# Fitting a helical minibinder to corrinoid adenosyltransferase

A histidine projects from a loop of corrinoid adenosyltransferase from a Marinimicrobia bacterium, and a 94-residue minibinder starts out with a helix laid against it. All structures and binding outcomes described here come from computation, not experiment.

Target sequence: MRLSKISTKTGDTGKSALAKGERLDKHDPFFEVLGDLDELNAWVGHIRSSNDVKDIDKKLESIQQDLFNLGGEISLKGEHSLFDEIRTKELESDIENWNEKLPPLKEFILPGGEEILSRMHIARTVCRRSERKISKLDHSLPHYEKWIPYINRLSDWFFVLARYINSQSDQSETMWNRE

Starting binder sequence: GEEEDLAAVKENAEDSKEFIREFKRLLAKADPDSRNADNYRKYIRVSKELLAKFEKAIALAAAGESSKVGGKTLRDLALIGWLLKKLFKLILSQ

Folding the sequences together gives this model.
């Protein structure tokens, strides 16, 4: 078997290569946020791959567009408006509509169940991590006040949607305490 | 350094011109009342505004003056352009 030449002696990531922003990425809180939003967007895409309800798919696609616009506005340090705060209100409306069809929750729900539900709970936790990183950005940035409410509501949106989808499948939710 | 940051800002200016062209092409094919069309118009507007800032910084540097534009250094402009380029390439790959 012939070995290919794949090894070099230098682990030097190159001062010239790092001028392209790789060193900046390690210390730039905006890049950390953008990385989390990119990951979150990928999880939304992963949810969509297991969803067969067209109305839900349209909402998930709209969220992917929100995440692009939010990431863009944050990368511009809020100096250009790309993200429309009406989207937070639209998420709140979805949450309200689904909650009207759900019984009150008196105990914690174990995250899990069918594949799409598990994916939604992962996306929910990535939202929470993204929120923590956004909270570390300079709060005086223009449009900053729009960012936390959206990502916070999106976490709730995934939670309530997972409950709603489960309620439509004739399956009981798994409860923390027992039966 | 400043030479590397200026080179990056020059690249960002050229990328902004490409983004304007690509989003105009997408806008022409989009349903004008769609959310996609609204987004493409926003992306075009932002790209034009950033291009103007990049070009001003380049001109000031060539004149031997402070290259700050709107309180932003060449380093700031290089980073902003690089981050937005990463995002816009993801959008255009959809």
């Amino acid at each position: 078997m012939r070995l290919s030449k794949i090894s070099t002696k230098t682990g030097d990531t190159g001062k010239s290569a790092l001028a392209k922003g790789e060193r900046l990425d390690k210390h730039d809180p905006f890049f950390e946020v953008l990385g989390d939003l990119d990951e979150l967007n990928a999880w939304v895409g992963h949810i969509r791959s297991s969803n067969d309800v067209k109305d839900i798919d349209k909402k998930l696609e709209s969220i992917q567009q929100d995440l692009f616009n939010l990431g863009g506005e944050i990368s511009l340090k809020g100096e250009h408006s790309l993200f429309d705060e009406i989207r937070t209100k639209e998420l709140e409306s979805d949450i309200e509509n689904w909650n009207e069809k759900l019984p009150p929750l008196k105990e914690f729900i174990l995250p899990g169940g069918e594949e799409i539900l598990s994916r939604m709970h992962i996306a929910r936790t990535v939202c929470r991590r993204s929120e923590r990183k956004i909270s570390k950005l300079d709060h005086s940035l223009p449009h900053y006040e729009k960012w936390i409410p959206y990502i916070n509501r999106l976490s709730d949106w995934f939670f309530v949607l997972a409950r709603y989808i489960n309620s439509q499948s004739d399956q009981s939710e798994t409860m923390w305490n027992r039966e | 350094g400043e030479e590397e940051d200026l080179a990056a800002v020059k690249e960002n200016a050229e990328d902004s011109k490409e983004f304007i062209r690509e989003f105009k092409r997408l806008l022409a094919k989009a349903d004008p009342d769609s959310r996609n069309a609204d987004n493409y118009r926003k992306y075009i507007r932002v790209s034009k505004e950033l291009l103007a800032k990049f070009e001003k910084a380049i001109a000031l540097a060539a004149a031997g003056e402070s290259s700050k534009v709107g309180g932003k250094t060449l380093r700031d402009l290089a980073l902003i352009g690089w981050l937005l380029k990463k995002l816009f390439k993801l959008i255009l790959s959809q």

The histidine is target His80. Binder helix 2 meets it and nearby target Leu82, and also crosses a polar patch formed by target Ser62, Gln65, Asp66 and Asn69. Binder helix 3 covers a hydrophobic surface that includes target Phe31, Leu34, Phe68 and Leu76. Every mutation is in the binder, and each mutant is compared with the parent sequence, meaning the best design up to that point.

## The helix 3 rim and the middle of helix 2

With p.Lys89Arg, the mutant is expected to bind about as well as the parent sequence. Lys89, on helix 3, has no stable partner, whereas arginine rests against target Ile6. Both side chains are long and positive, and the added contact brings no evident benefit. Lysine stays.

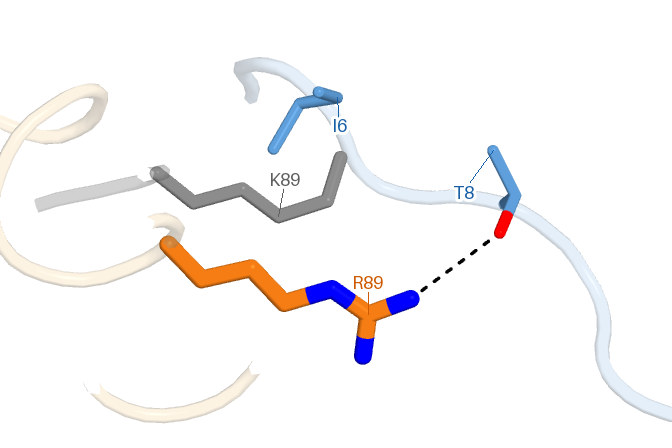
The p.Lys89Arg site, with the old side chain in gray, the new one in orange, and target Ile6 and Thr8 in blue. The close-ups each come from a single predicted structure, whose polar contacts are dashed; the discussion ignores those that don't recur across predictions.

The p.Tyr43Phe mutant is expected to be a weaker binder. On helix 2, Tyr43 hydrogen-bonds to target Asn69 and lies against both Asn69 and Leu82. Phenylalanine, lacking the hydroxyl, only grazes target Phe68 and Asn69. Elsewhere, binder Gln94 leaves target Phe68, although binder Arg35 gains a hydrogen bond to target Ser62. The hydroxyl probably helps hold the ring in place, and tyrosine is retained.

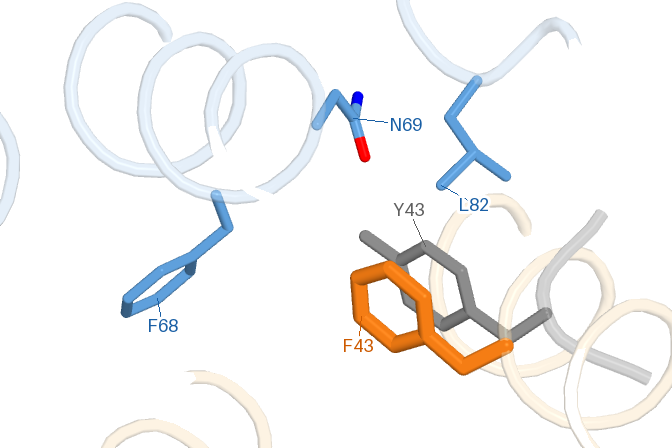
Mutation p.Tyr43Phe beside target Phe68, Asn69 and Leu82.

## The hydrophobic center and its surroundings

Combining p.Leu50Ile and p.Leu84Val leaves predicted binding essentially unchanged. Both leucines originally touch target Leu76. Isoleucine on helix 2 meets target His80 instead, while the smaller valine on helix 3 still reaches Leu76. Binder Lys53 also gains a salt bridge to target Glu79. The region appears to tolerate exchanges among aliphatic side chains, but neither mutation is kept.

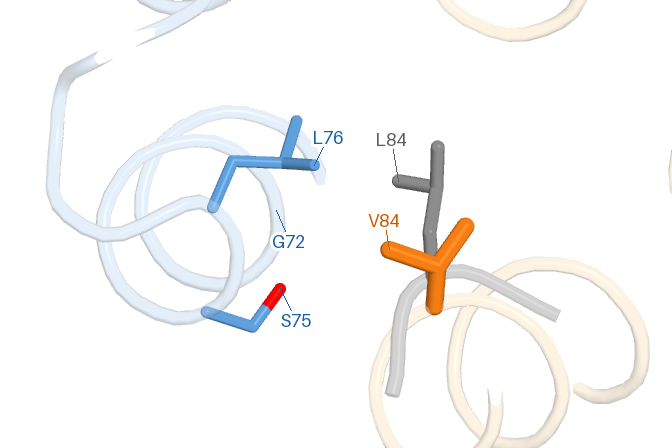
Mutation p.Leu84Val near target Gly72, Ser75 and Leu76.

A mutant carrying p.Tyr43His and p.Leu87Met is expected to be a comparable binder. Histidine preserves the hydrogen bond to target Asn69 and sits against Phe68 and Leu82, as suits a polar ring. At position 87 on helix 3, methionine trades target Phe68 for Leu34 and Gly71. The binder shifts, and its Arg35 gives up target Ser62, Gln65 and Asp66 for a salt bridge with Glu90. Binder Phe23 and Leu83 pick up target Phe68 and Phe30, respectively. Gains and losses may cancel, and the parent sequence stands.

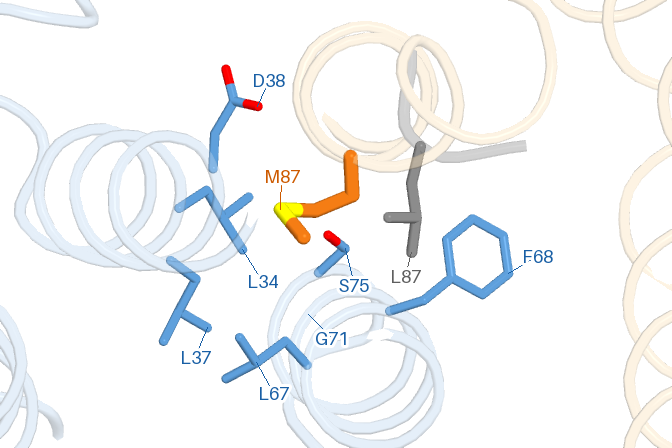
Mutation p.Leu87Met among target residues including Leu34, Phe68 and Gly71.

Mutation p.Asp76Glu makes no appreciable difference to expected binding. Neither acid forms a lasting target contact from this helix 3 position, so the extra methylene seems to have nothing to reach. Aspartate remains.

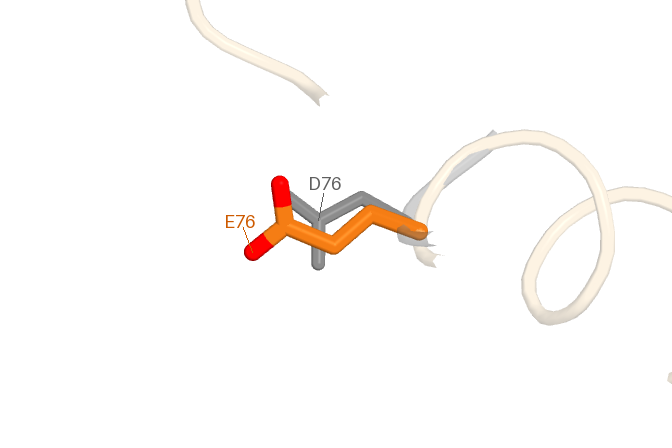
The p.Asp76Glu site, with no target residue close enough to draw.

With p.Leu84Phe and p.Leu87Val, the mutant is expected to be a stronger binder. Phenylalanine maintains the contact with target Leu76, while valine meets target Leu34, Gly71 and Gly72 where leucine met Phe68. Binder Phe88 also comes against target Leu82. Glycines leave a helix backbone exposed, so a compact valine may settle closely there while the larger ring fills space nearby. Neither mutation is tested alone, so the credit belongs to the pair, and both enter the parent sequence.

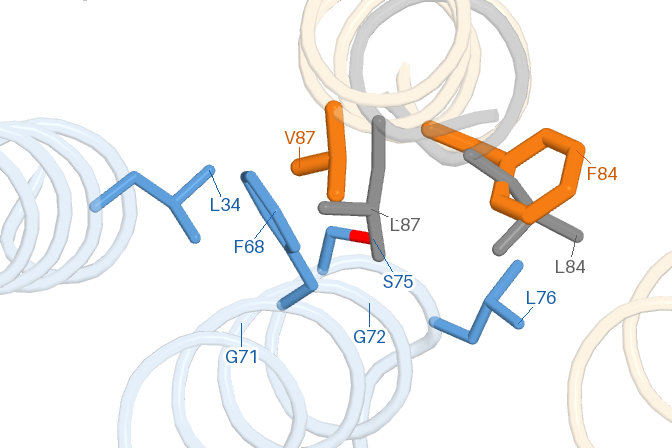
Mutations p.Leu84Phe and p.Leu87Val with target Leu34, Phe68, Gly71, Gly72 and Leu76.

In this new background, p.Lys89Arg is predicted to bind much like the parent sequence. Neither lysine nor arginine holds a steady contact with the target, which fits a neutral exchange. The mutation is set aside.

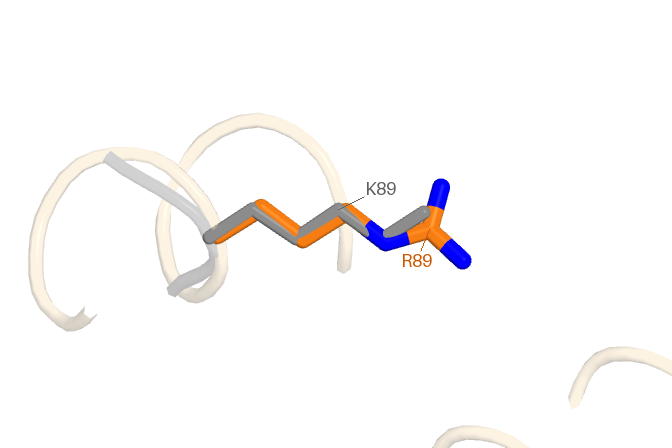
Mutation p.Lys89Arg, with no target residue within drawing distance.

## The polar patch and the histidine loop

The combination of p.Arg35Asn and p.Leu90Ile is expected to give a weaker binder. From helix 2, Arg35 hydrogen-bonds to target Gln65 and the backbone of Ser62, lies along Gln65, and forms a salt bridge with Asp66, despite the nearby positive charge of target Arg87. The short asparagine keeps none of this. Binder position 90 touches target Phe68 with either side chain, which makes position 35 the likelier cause, though it is not isolated. Both mutations are dropped.

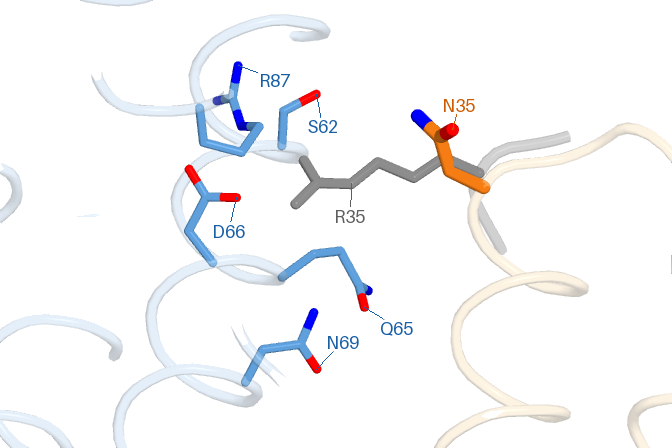
Mutation p.Arg35Asn opposite target Ser62, Gln65, Asp66 and Arg87.

The p.Tyr43Ser mutant is expected to be a much weaker binder. Serine loses the hydrogen bond to target Asn69 and scarcely reaches Leu82. The binder moves, and target Leu82 also loses its backbone hydrogen bond from binder Lys42 and its contact with binder Phe88. Read alongside the phenylalanine and histidine mutants, this suggests that the position needs both the bulk of a ring and a polar group that reaches Asn69. Tyrosine stays.

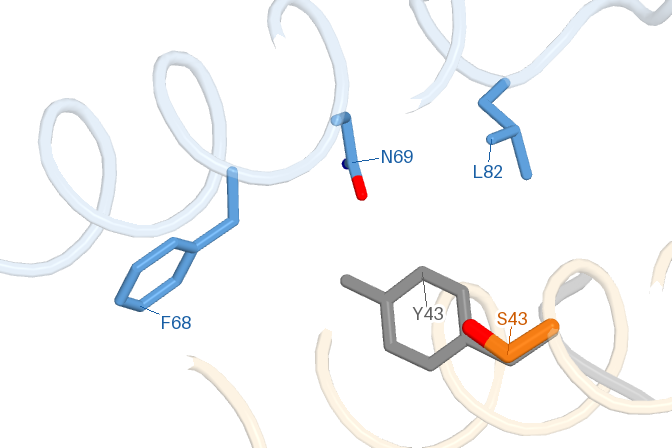
Mutation p.Tyr43Ser with target Phe68, Asn69 and Leu82.

Together, p.Arg35Phe and p.Arg45Gln are expected to make a weaker binder. Phenylalanine still lies against target Gln65 but cannot supply arginine's hydrogen bonds or salt bridge. Farther along helix 2, glutamine loses the bond that Arg45 makes to the backbone of target Ser81. The binder changes position, breaking the hydrogen bonds from its Lys42 and Lys53 to target Leu82 and His80. Polar links suffer at both the patch and the loop, so either mutation could be responsible. Neither is carried forward.

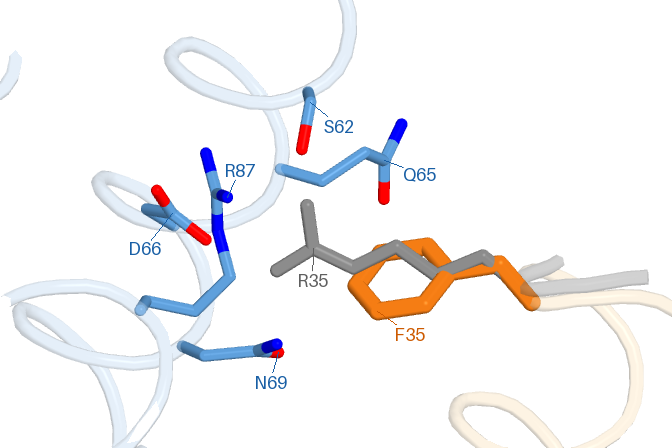
Mutation p.Arg35Phe facing target Ser62, Gln65, Asp66 and Arg87.

Introducing p.Asn36His and p.Val46Tyr yields what is expected to be a far weaker binder. Position 36 switches its hydrogen bond from target Gln65 to Glu61. Tyrosine keeps valine's contacts with target His80 and Leu82, and adds packing and a backbone hydrogen bond at Ser81. However, the binder is displaced: its Arg45 loses that same backbone, and its Phe88 leaves target Leu82. The large ring may crowd the loop, although the histidine could also contribute. The parent sequence is unchanged.

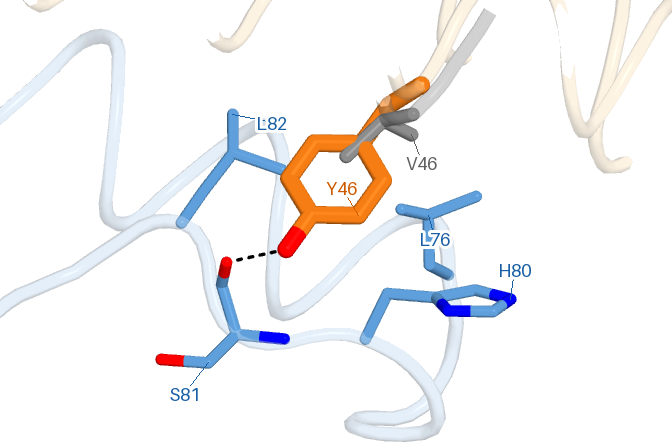
Mutation p.Val46Tyr against target Leu76, His80, Ser81 and Leu82.

For p.Arg35Met with p.Trp82Tyr, expected binding is about level with the parent sequence. Methionine gives up arginine's polar bonds but lies along target Ser62 and Gln65. On helix 3, tyrosine retains tryptophan's contacts with target Leu18 and Phe31 and adds Gly21. The salt bridge is therefore apparently dispensable in this mutant. A long, flexible, neutral chain may fit the patch while avoiding repulsion from target Arg87, or the tyrosine may offset a loss. Neither mutation is adopted.

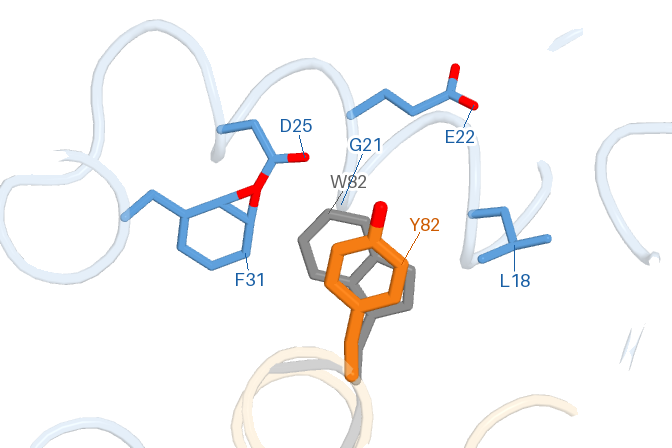
Mutation p.Trp82Tyr near target Leu18, Gly21 and Phe31.

## The start of helix 3 and the interface margins

The mutant with p.Leu79Tyr and p.Ile80Met is expected to be a stronger binder. Leu79 has no regular partner, and Ile80 only brushes target Ser75 and Leu76. Tyrosine reaches target Leu24 and Asp28, hydrogen-bonding to the aspartate, while flexible methionine settles onto Leu76. Longer side chains plausibly close gaps here, though their separate contributions are unknown. Both join the parent sequence.

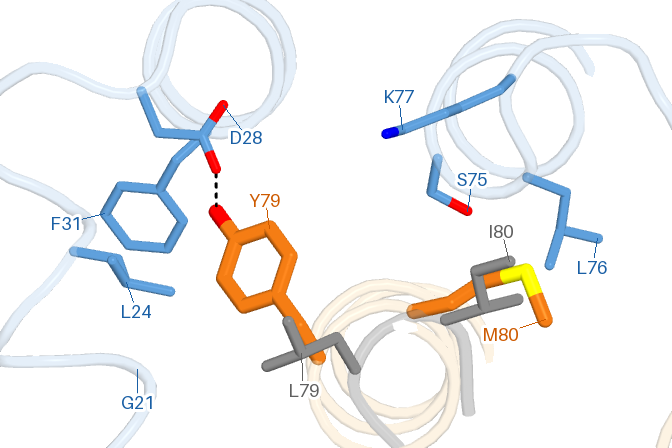
Mutations p.Leu79Tyr and p.Ile80Met with target Leu24, Asp28, Ser75 and Leu76.

Predicted binding hardly moves with p.Arg75Tyr. The original arginine makes no persistent contact, whereas tyrosine leans on target Arg23. Binder Arg35 gains a hydrogen bond to target Gln65, but binder Lys42 stops packing against target Leu82. Rings often pair well with arginine, yet no net advantage emerges, and the mutation is not kept.

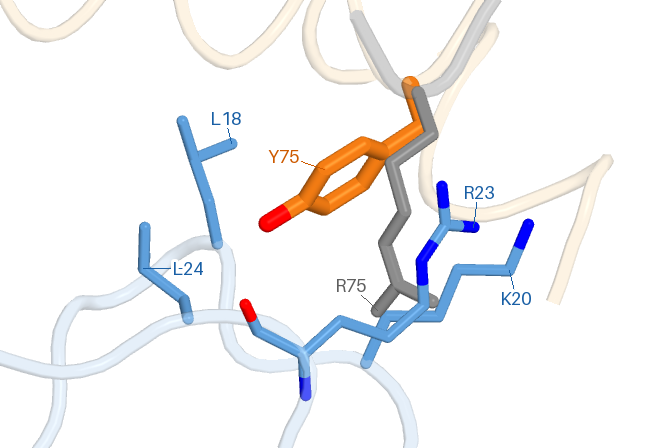
Mutation p.Arg75Tyr beside target Leu18, Lys20, Arg23 and Leu24.

Mutation p.Phe54Tyr is expected to produce a stronger binder. Neither ring on helix 2 steadily touches the target, so direct contacts do not explain the result. Elsewhere, binder Arg35 gains a hydrogen bond to target Gln65, and binder Leu83 and Phe84 reach target Phe30 and Gly72, respectively. The hydroxyl might subtly alter how the binder's helices sit together. Tyr54 becomes part of the parent sequence.

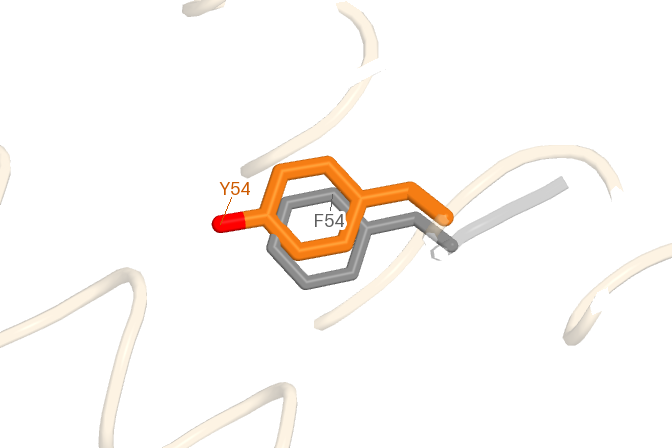
The p.Phe54Tyr site, with no target residue near enough to show.

Pairing p.Lys86Leu with p.Lys89Arg gives a binder of similar predicted strength. Leucine rests on target Phe31, which lysine only skims, while position 89 moves from target Ile6 to Met1. Binder Trp82 loses target Leu18, perhaps cancelling the benefit of a hydrophobic partner for Phe31. Both lysines are retained.

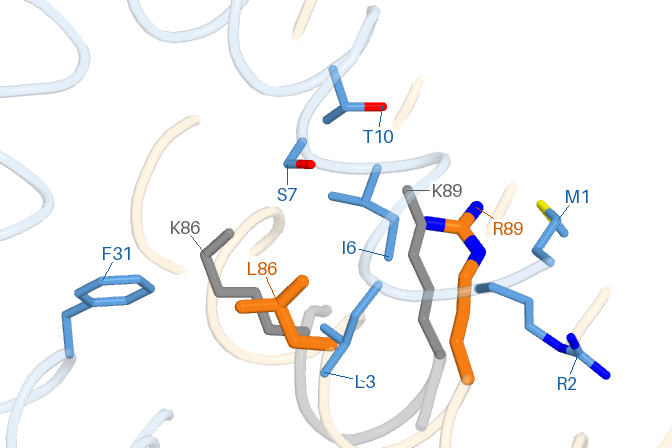
Mutations p.Lys86Leu and p.Lys89Arg with target residues including Met1, Ile6 and Phe31.

On its own in this parent sequence, p.Lys89Arg is expected to be neither a stronger nor a weaker binder. Lysine touches target Ile6, and arginine finds no stable partner. Since neither gaining this contact earlier nor losing it here changes the outcome, it probably matters little. Lysine remains.

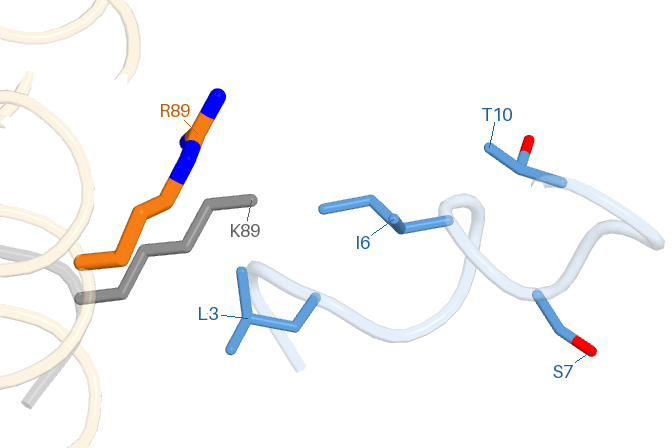
Mutation p.Lys89Arg near target Leu3, Ile6, Ser7 and Thr10.

## The whole interface

The best design carries p.Phe54Tyr, p.Leu79Tyr, p.Ile80Met, p.Leu84Phe and p.Leu87Val. It is expected to be a much stronger binder than the starting design, and its interface is predicted with confidence.

Final binder sequence: GEEEDLAAVKENAEDSKEFIREFKRLLAKADPDSRNADNYRKYIRVSKELLAKYEKAIALAAAGESSKVGGKTLRDLAYMGWLFKKVFKLILSQ

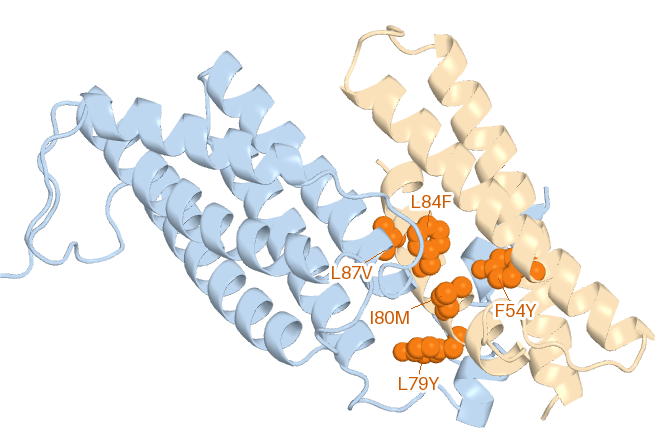
The final complex, with the target in pale blue, the binder in pale orange, and side chains that differ from the start as orange spheres.

On binder helix 2, the predictions favor preserving the polar network. Position 43 calls for a ring that can hydrogen-bond to target Asn69, with tyrosine the best supported. Position 35 suits a long, flexible side chain beside target Ser62 and Gln65, either arginine or possibly methionine. Binder Asn36 and Asn39 bond to the same patch, while binder Lys42, Arg45, Glu49 and Lys53 hold the histidine loop around a compact Val46.

On helix 3, the predictions favor Phe84 paired with a small Val87 over target Leu76, Gly72 and Leu34, and Tyr79 paired with Met80 to reach target Asp28 and Leu76. Binder Trp82 and Leu83 cover target Phe31. Tyrosine is also preferred at binder position 54, apparently for an indirect reason.

The predictions argue against removing either the ring or the hydrogen-bonding group at binder position 43. With less certainty, because these mutations come in pairs, they disfavor a short or aromatic residue at 35, glutamine at 45, and histidine at 36 with a bulky ring at 46. The exchanges tried at binder positions 75, 76, 86 and 89 offer no clear predicted gain, even when they add a contact.